The starting design was a 118-residue nanobody against a CdiI immunity protein domain-containing protein from Methylobacterium. All structures and changes in binding described here were computed, not measured.

Target sequence: MKPSPEFEKFGIRFIQDLDTVASNDEEIYNFVLKHFLGEERVRLRDFIDHALREASDSELLQLWGSVDADIYFPTAADLRAMLTGARDRL

Starting nanobody: QVQLVETGGGLVQAGGSLRLSCATSGFSFILSTNGWYRQAPGKERELVASITSGGITNYADSVKGRFTISRDNAKNTISLEMNSLKPDDTAVYYCNIEFNTKNGRENWGQGTQVTVSS

The predicted pose of the binder on its target:
């Protein structure tokens, strides 16, 4: 599964020092999602929903590994939890 | 500003139970892995149990089936339920939070003593 342009832009928001600009989960989501407005927001939500429905665990981890994010997820379950939280706020 | 405060330690007879709690603040659960470690005198600190942001647990072989890690995001607590305690479980128990980045920031509590008598 190839990342959409919106998903690549989303991944870049996951910077090394994210824990210094956010003190809880809601502040994390606010930071990583704040620049997705209008049709970009819809396209990001739709891509994440598609990935959650269609990707196997290994495909999802490869998808995340293909974007330029500094945050890793130890398991696919962790990544699915983050993506679900992001999708639900879009 | 990350804070971790352990409670629930004490003296208990072999075969008994304890529940440790770690009050947490100032961090994100979704991007962190949480754990309980212990250190006995003269030994290295060792992982006892961990729970990832997605709820995946891992246990040291010596505690499997006896200990249960859990997390309550609404209460900002990480708990360790310890059953069938043995003298070999005697140690200082530490709560730990690691942010999931390449440089792995870790935060530790001050520890709580657990002593299991025979």
């Amino acid at each position: 599964m190839k990342p959409s342009p919106e998903f690549e832009k989303f991944g870049i928001r996951f910077i090394q020092d994210l824990d210094t600009v956010a003190s809880n989960d809601e502040e994390i989501y606010n930071f990583v999602l704040k620049h997705f407005l209008g049709e970009e927001r819809v396209r990001l939500r739709d891509f994440i929903d598609h990935a959650l429905r269609e990707a196997s665990d290994s495909e999802l981890l490869q998808l995340w590994g293909s974007v330029d994010a500094d945050i890793y997820f130890p398991t696919a379950a962790d990544l699915r939890a983050m993506l679900t939280g992001a999708r639900d706020r879009l | 500003q990350v804070q971790l405060v352990e409670t629930g330690g004490g003296l208990v007879q072999a075969g008994g139970s304890l529940r440790l709690s770690c009050a947490t603040s100032g961090f994100s659960f979704i991007l962190s892995t949480n754990g309980w470690y212990r250190q006995a005198p003269g030994k290295e600190r060792e992982l006892v149990a961990s729970i990832t942001s997605g709820g995946i647990t891992n246990y040291a072989d010596s505690v499997k089936g006896r200990f249960t890690i859990s997390r309550d995001n609404a209460k900002n607590t990480i708990s360790l339920e310890m059953n069938s305690l043995k003298p070999d479980d005697t140690a200082v128990y530490y709560c730990n939070i690691e942010f999931n980045t390449k440089n792995g920031r870790e935060n530790w509590g001050q520890g709580t003593q657990v002593t299991v008598s025979s």

Residues are numbered sequentially along each chain, without an antibody numbering scheme. The nanobody's CDR1 lay against target residues Ser23 to Ile28, with hydrogen bonds converging on Asp25, while its CDR2 gathered around the target's Asp78. CDR3 spanned target residues Gln16 to Asp19 and the loop bearing Ile71 and Tyr72. Each variant was compared with the parent sequence, meaning the best design up to that point.

## Position 31, glutamate

The first variant had glutamate in place of Leu31, a CDR1 residue nestled against the target's Leu18, Ile28 and Phe73. It ranked far worse, and the starting design remained the parent. The model could not place the variant with confidence. Pushing a carboxylate into this hydrophobic patch probably cost hydration without supplying a polar partner.

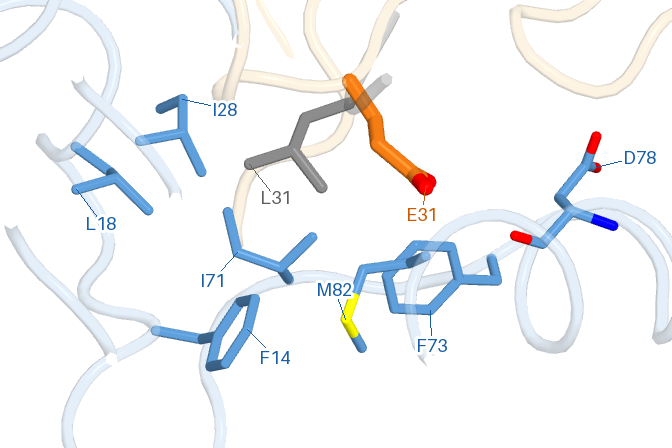
Glutamate in place of Leu31, overlaid on the parent's pose near Leu18, Ile28 and Phe73, with the old side chain gray, the new one orange and target residues blue. The close-ups each come from a single predicted structure, whose polar contacts are dashed; the description keeps to bonds found in a majority of the models.

## Position 30, tryptophan

Tryptophan went in place of Ile30, which touched the target's Asp25, Ala81 and Met82 and made a backbone hydrogen bond to Asp25. This was a much poorer predicted binder and was dropped. No reliable binding mode emerged, perhaps because the indole was too large for the space isoleucine filled.

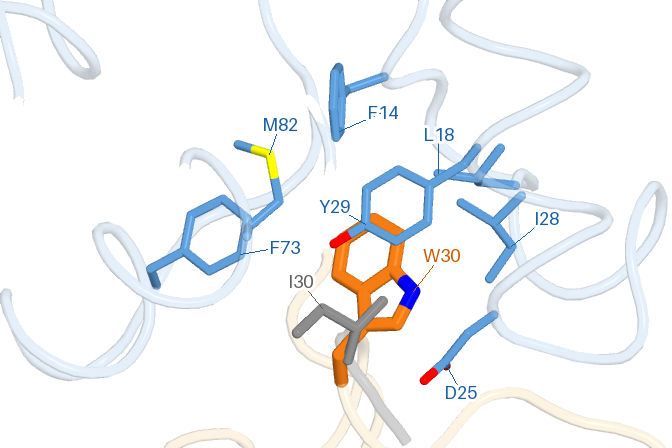
Tryptophan in place of Ile30, with target residues including Asp25, Tyr29 and Met82.

## Position 101, serine

In CDR3, serine was tried in place of Thr101, which hydrogen-bonded to the target's Gln16 and rested against Gln16 and Ile71. The variant came out ahead in the prediction and became the parent. Serine kept the hydrogen bond and also reached the Gln16 backbone, although threonine's packing was lost and the nanobody's Asn103 eased away from Gln16. Without the methyl group, the hydroxyl may have been freer to orient itself.

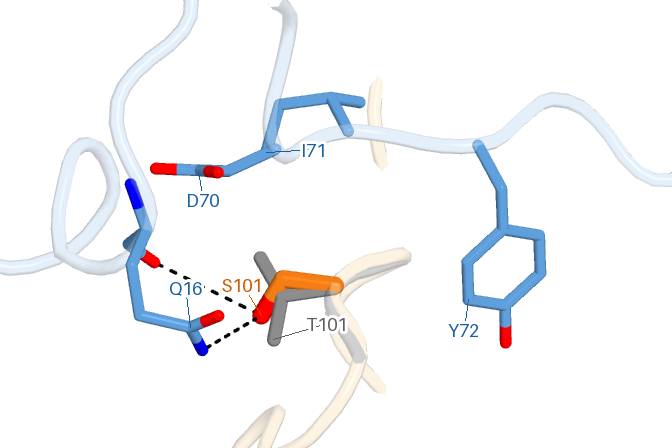
Serine in place of Thr101, beside the target's Gln16 and Ile71.

## Position 53, alanine

Ser53 in CDR2 hydrogen-bonded to the target's Asp78 through both backbone and side chain. With alanine in place of Ser53, predicted binding was essentially unchanged, and serine stayed. The backbone bond survived, suggesting that the hydroxyl added little.

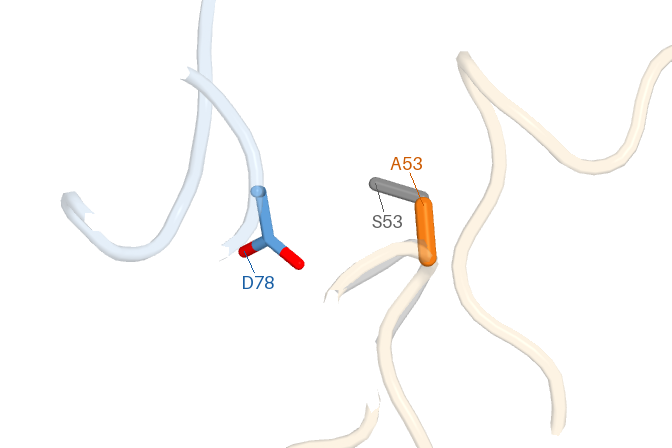
Alanine in place of Ser53, next to the target's Asp78.

## Position 27, leucine

This variant carried leucine in place of Phe27, whose backbone paired with that of the target's Ser23. It ranked level with the parent and was not kept. Leucine made the same main-chain hydrogen bond, which apparently did not need an aromatic ring.

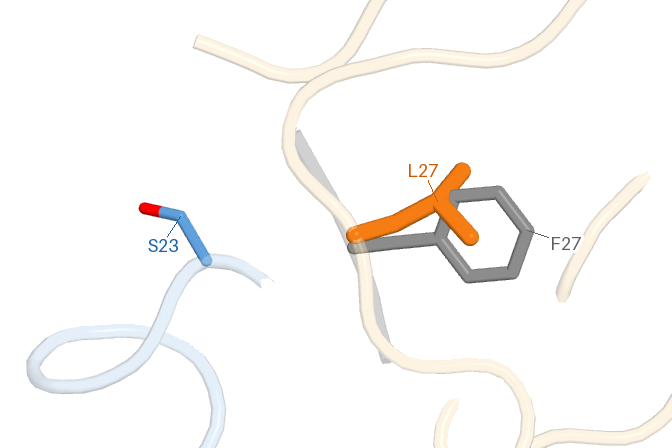
Leucine in place of Phe27, near the target's Ser23.

## Position 52, asparagine

Asparagine was put in place of Thr52, which touched the target's Pro74 and hydrogen-bonded to Asp78. The substitution was predicted to weaken binding greatly and was discarded. Asparagine bonded to both Thr75 and Asp78, but it left Pro74, and the nanobody's Ile56 lost its contact with Thr75. Threonine's compact fit may have mattered more than an extra hydrogen bond.

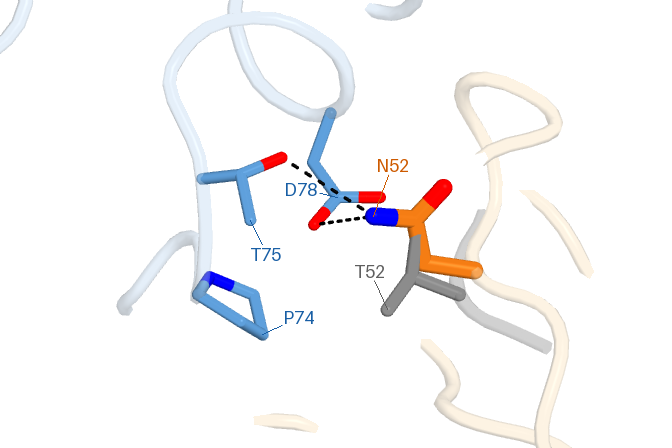
Asparagine in place of Thr52, among the target's Pro74, Thr75 and Asp78.

## Position 103, lysine

Lysine was introduced in place of Asn103, which by now only grazed the target's Gln16. The result was a better predicted binder and the new parent. Lys103 lay against Gln16 and bonded to it through the backbone. Neighboring Lys102 gained hydrogen bonds to the backbones of the target's Ala69 and Asp70, and Asn100 met the target's Pro74, though Ser101 lost its bond to the Gln16 backbone and Leu31 left Leu18. The gain may reflect better seating of CDR3 as a whole.

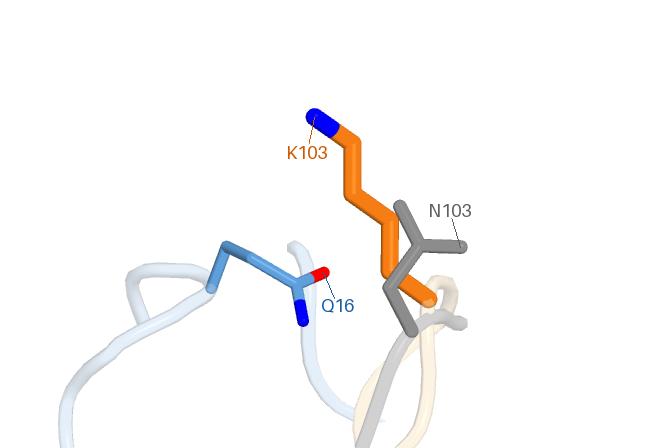
Lysine in place of Asn103, alongside the target's Gln16.

## Position 103, threonine

Next came threonine in place of Lys103, the residue lying along the target's Gln16. It ranked worse, so lysine was retained. Threonine still touched Gln16 and hydrogen-bonded to it, but the bond from the nanobody backbone disappeared, as did the contact between Asn100 and the target's Pro74. A short, branched side chain may have suited this loop shape less well.

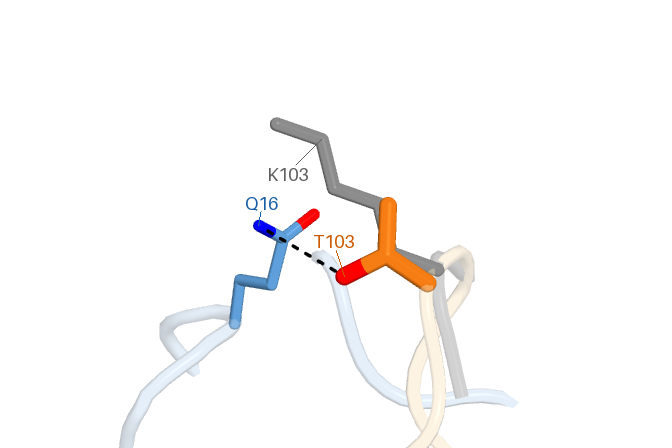
Threonine in place of Lys103, alongside the target's Gln16.

## Position 34, serine

Serine in place of Asn34 altered a CDR1 residue with no lasting target contact. The prediction hardly moved, and the parent stood. Serine also stayed clear of the target, which likely explains the indifference.

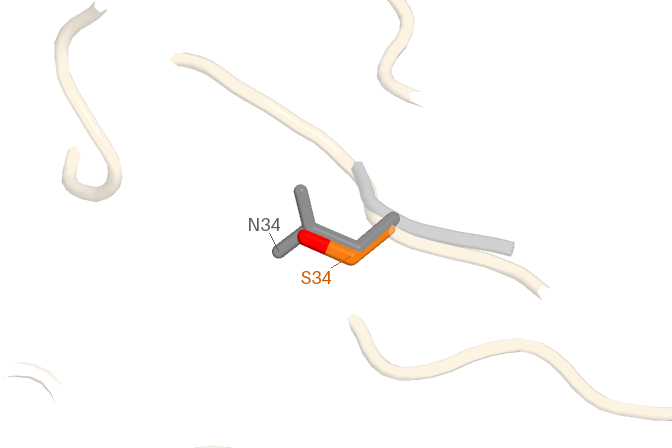
Serine in place of Asn34, with no target residue close enough to be drawn.

## Position 53, alanine on the Lys103 parent

Alanine in place of Ser53 was tested on the updated parent, where serine still made backbone and side-chain bonds to the target's Asp78. Again the two ranked about equally, and serine stayed. Only the backbone bond remained, and it seemed to be enough.

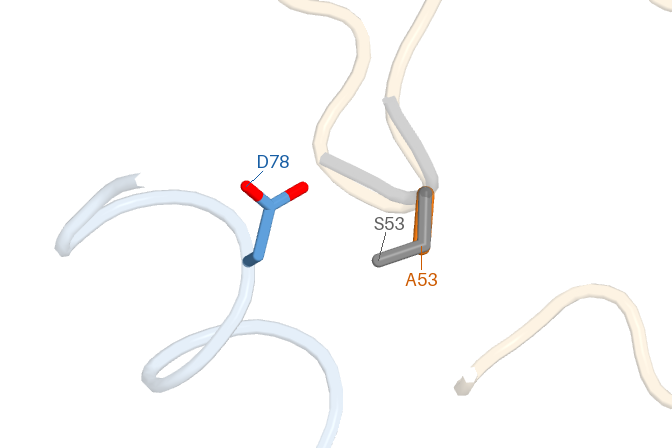
Alanine in place of Ser53, facing the target's Asp78.

## Position 26, tyrosine

Tyrosine went in place of Gly26, which just brushed the target's Ser23. The variant fell far behind in the prediction and was set aside. The ring reached Asp19 and Ser23, but the nanobody's Ser28 lost the target's Ile28, and Leu31 lost Phe14 and Ile71. The added bulk, or the loss of glycine's flexibility, probably shifted CDR1 on its hydrophobic patch.

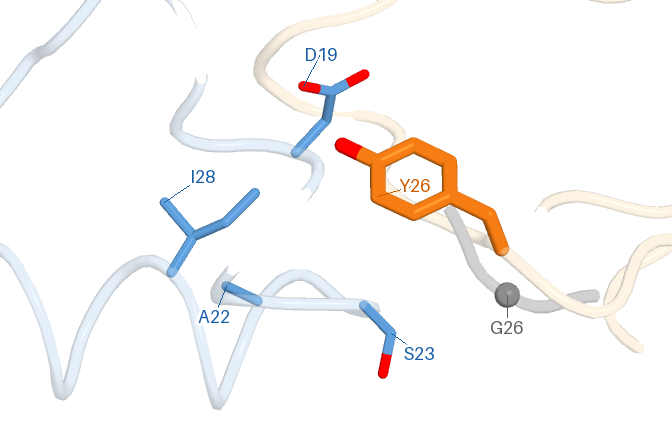
Tyrosine in place of Gly26, near the target's Asp19, Ala22, Ser23 and Ile28.

## Position 98, proline

At the base of CDR3, proline was tried in place of Glu98, which made only glancing contact with the target's Tyr72. It ranked much worse and was not adopted. Proline had no stable target contact, and packing was lost between the nanobody's Ile56, Ser101 and Arg105 and the target's Ala77, Gln16 and Asp19, respectively. Its rigid ring and missing amide hydrogen may have distorted the strand supporting the loop.

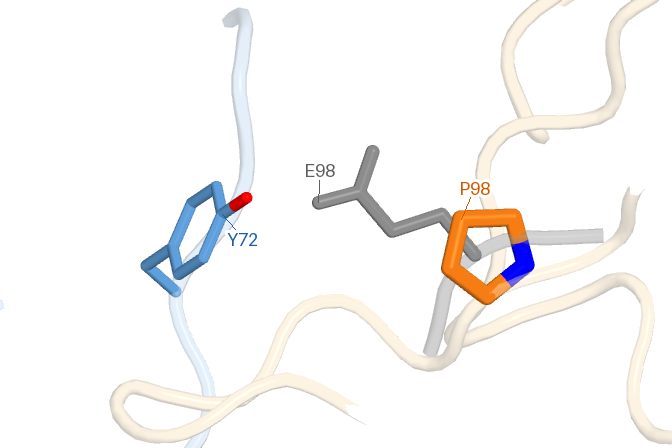
Proline in place of Glu98, with the target's Tyr72.

## Position 54, alanine

Alanine was put in place of Gly54, whose backbone hydrogen-bonded to the target's Asp78. This was predicted to strengthen binding and was carried forward. The bond persisted, alanine settled against Ala77 and Asp78, and the nanobody's Glu98 gained a hydrogen bond to the target's Tyr72. The methyl group probably filled a small gap against the helix.

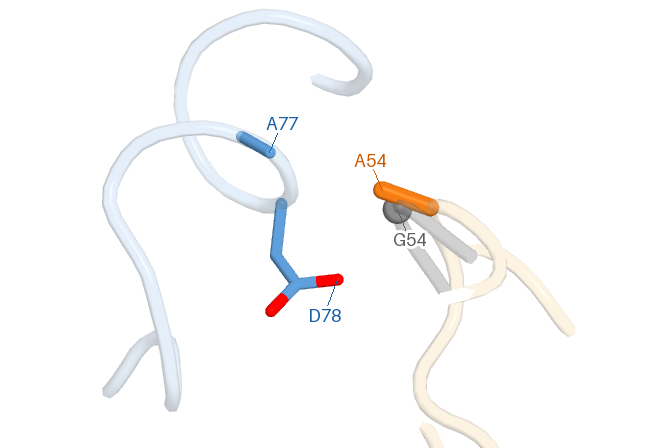
Alanine in place of Gly54, against the target's Ala77 and Asp78.

## Position 102, arginine

This variant had arginine in place of Lys102, which bonded to the backbones of the target's Ala69 and Asp70 and leaned on Asp70. It made no real difference to the ranking, so lysine stayed. Arginine preserved those contacts and added a backbone hydrogen bond to Gln16. Either long, basic side chain appeared to serve.

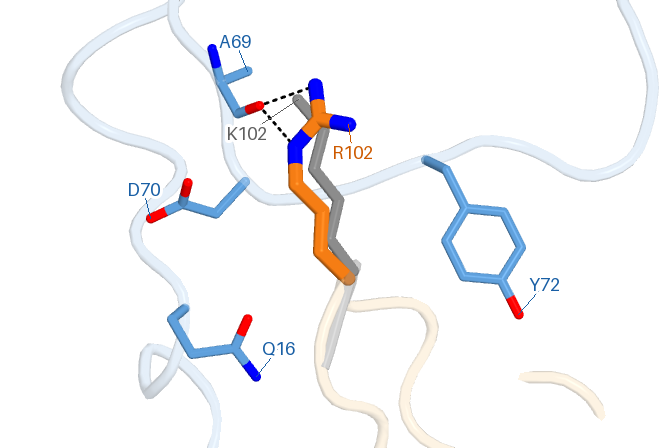
Arginine in place of Lys102, near the target's Gln16, Ala69 and Asp70.

## Position 101, methionine

Methionine was tested in place of Ser101, which touched and hydrogen-bonded to the target's Gln16. The variant was a far poorer predicted binder, and serine was kept. Methionine spread across Gln16, Asp17, Asp19 and Ile71 without the hydrogen bond, while in CDR1 Ile30 moved from the target's Ala81 and Met82 toward Ile28 and Tyr29. A long nonpolar chain in this largely polar spot may have tilted the nanobody.

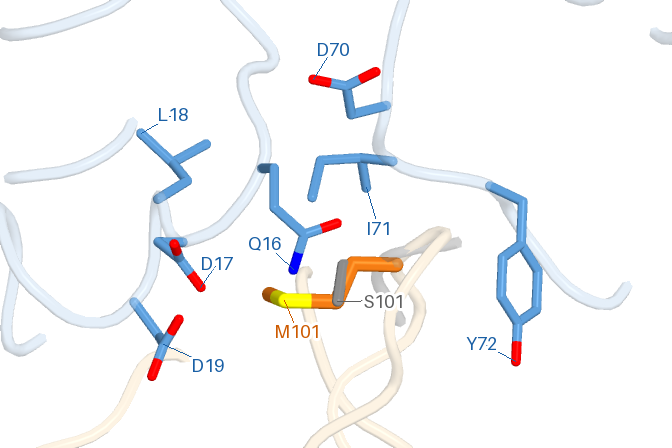
Methionine in place of Ser101, among the target's Gln16, Asp17, Asp19 and Ile71.

## Position 105, tyrosine

Arg105 formed salt bridges with the target's Asp17 and Asp19. Tyrosine in place of Arg105 came out behind in the prediction and was dropped. It only skimmed Gln16 and those aspartates, and Ser101 no longer rested against Gln16. Losing the positive charge opposite this acidic pair was the likely cause.

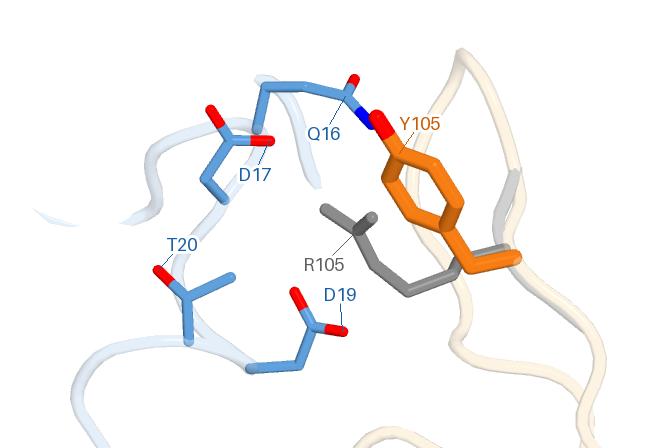
Tyrosine in place of Arg105, by the target's Gln16, Asp17 and Asp19.

## Position 98, methionine

Methionine went in place of Glu98, now hydrogen-bonded to the target's Tyr72. Predicted binding stayed about the same, and glutamate remained. Methionine made only faint contact with Tyr72, so the hydrogen bond seemed dispensable, and proline's earlier penalty more likely arose from the backbone.

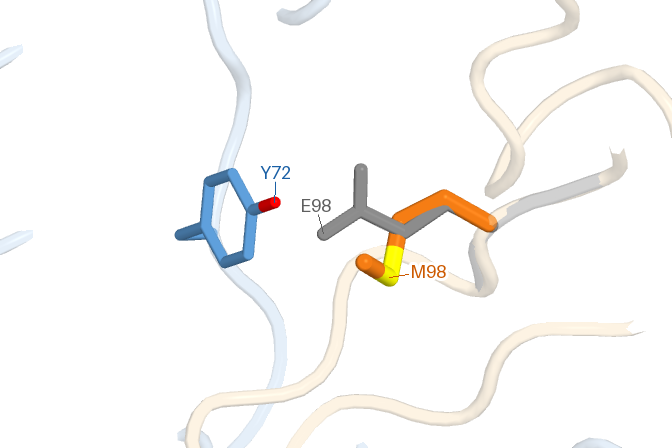
Methionine in place of Glu98, beside the target's Tyr72.

## The resulting design

The best design carried alanine in place of Gly54, serine in place of Thr101 and lysine in place of Asn103. It ranked far better than the start, and its interface was modelled with confidence.

Final nanobody: QVQLVETGGGLVQAGGSLRLSCATSGFSFILSTNGWYRQAPGKERELVASITSAGITNYADSVKGRFTISRDNAKNTISLEMNSLKPDDTAVYYCNIEFNSKKGRENWGQGTQVTVSS

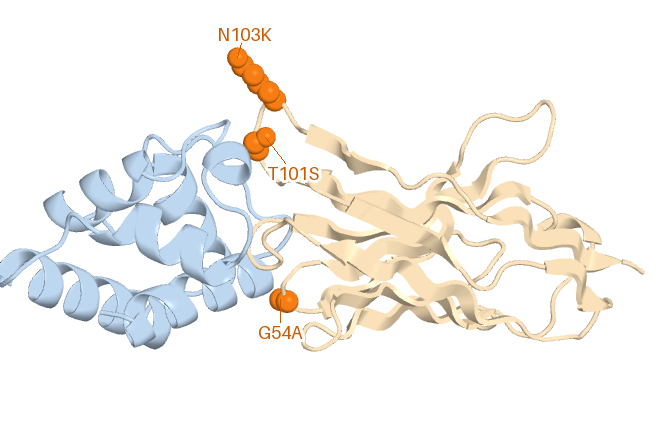
The whole final complex, with the target pale blue, the nanobody pale orange and the side chains that differ from the start as orange spheres.

In CDR1, the predictions favored hydrophobic side chains of moderate size: Leu31 against the target's Phe14, Ile28, Ile71 and Phe73, and Ile30 against Ala81 and Met82. In CDR2, they favored compact residues around the target's Asp78, with threonine at 52, alanine at 54 and backbone hydrogen bonds from 53 and 54. In CDR3, they favored a small hydroxyl at 101 and lysine at 103 beside the target's Gln16, a long basic residue at 102, and arginine at 105 opposite Asp17 and Asp19.

Nanobody positions 27, 34 and 53 tolerated the modest substitutions tried, and 98 accepted methionine. The predictions argued against a negative charge at 31, bulk at 26, 30 or 101, asparagine at 52, proline at 98, threonine at 103 and an uncharged ring at 105. Added contacts at one position did not ensure a better rank, especially when established ones were lost elsewhere.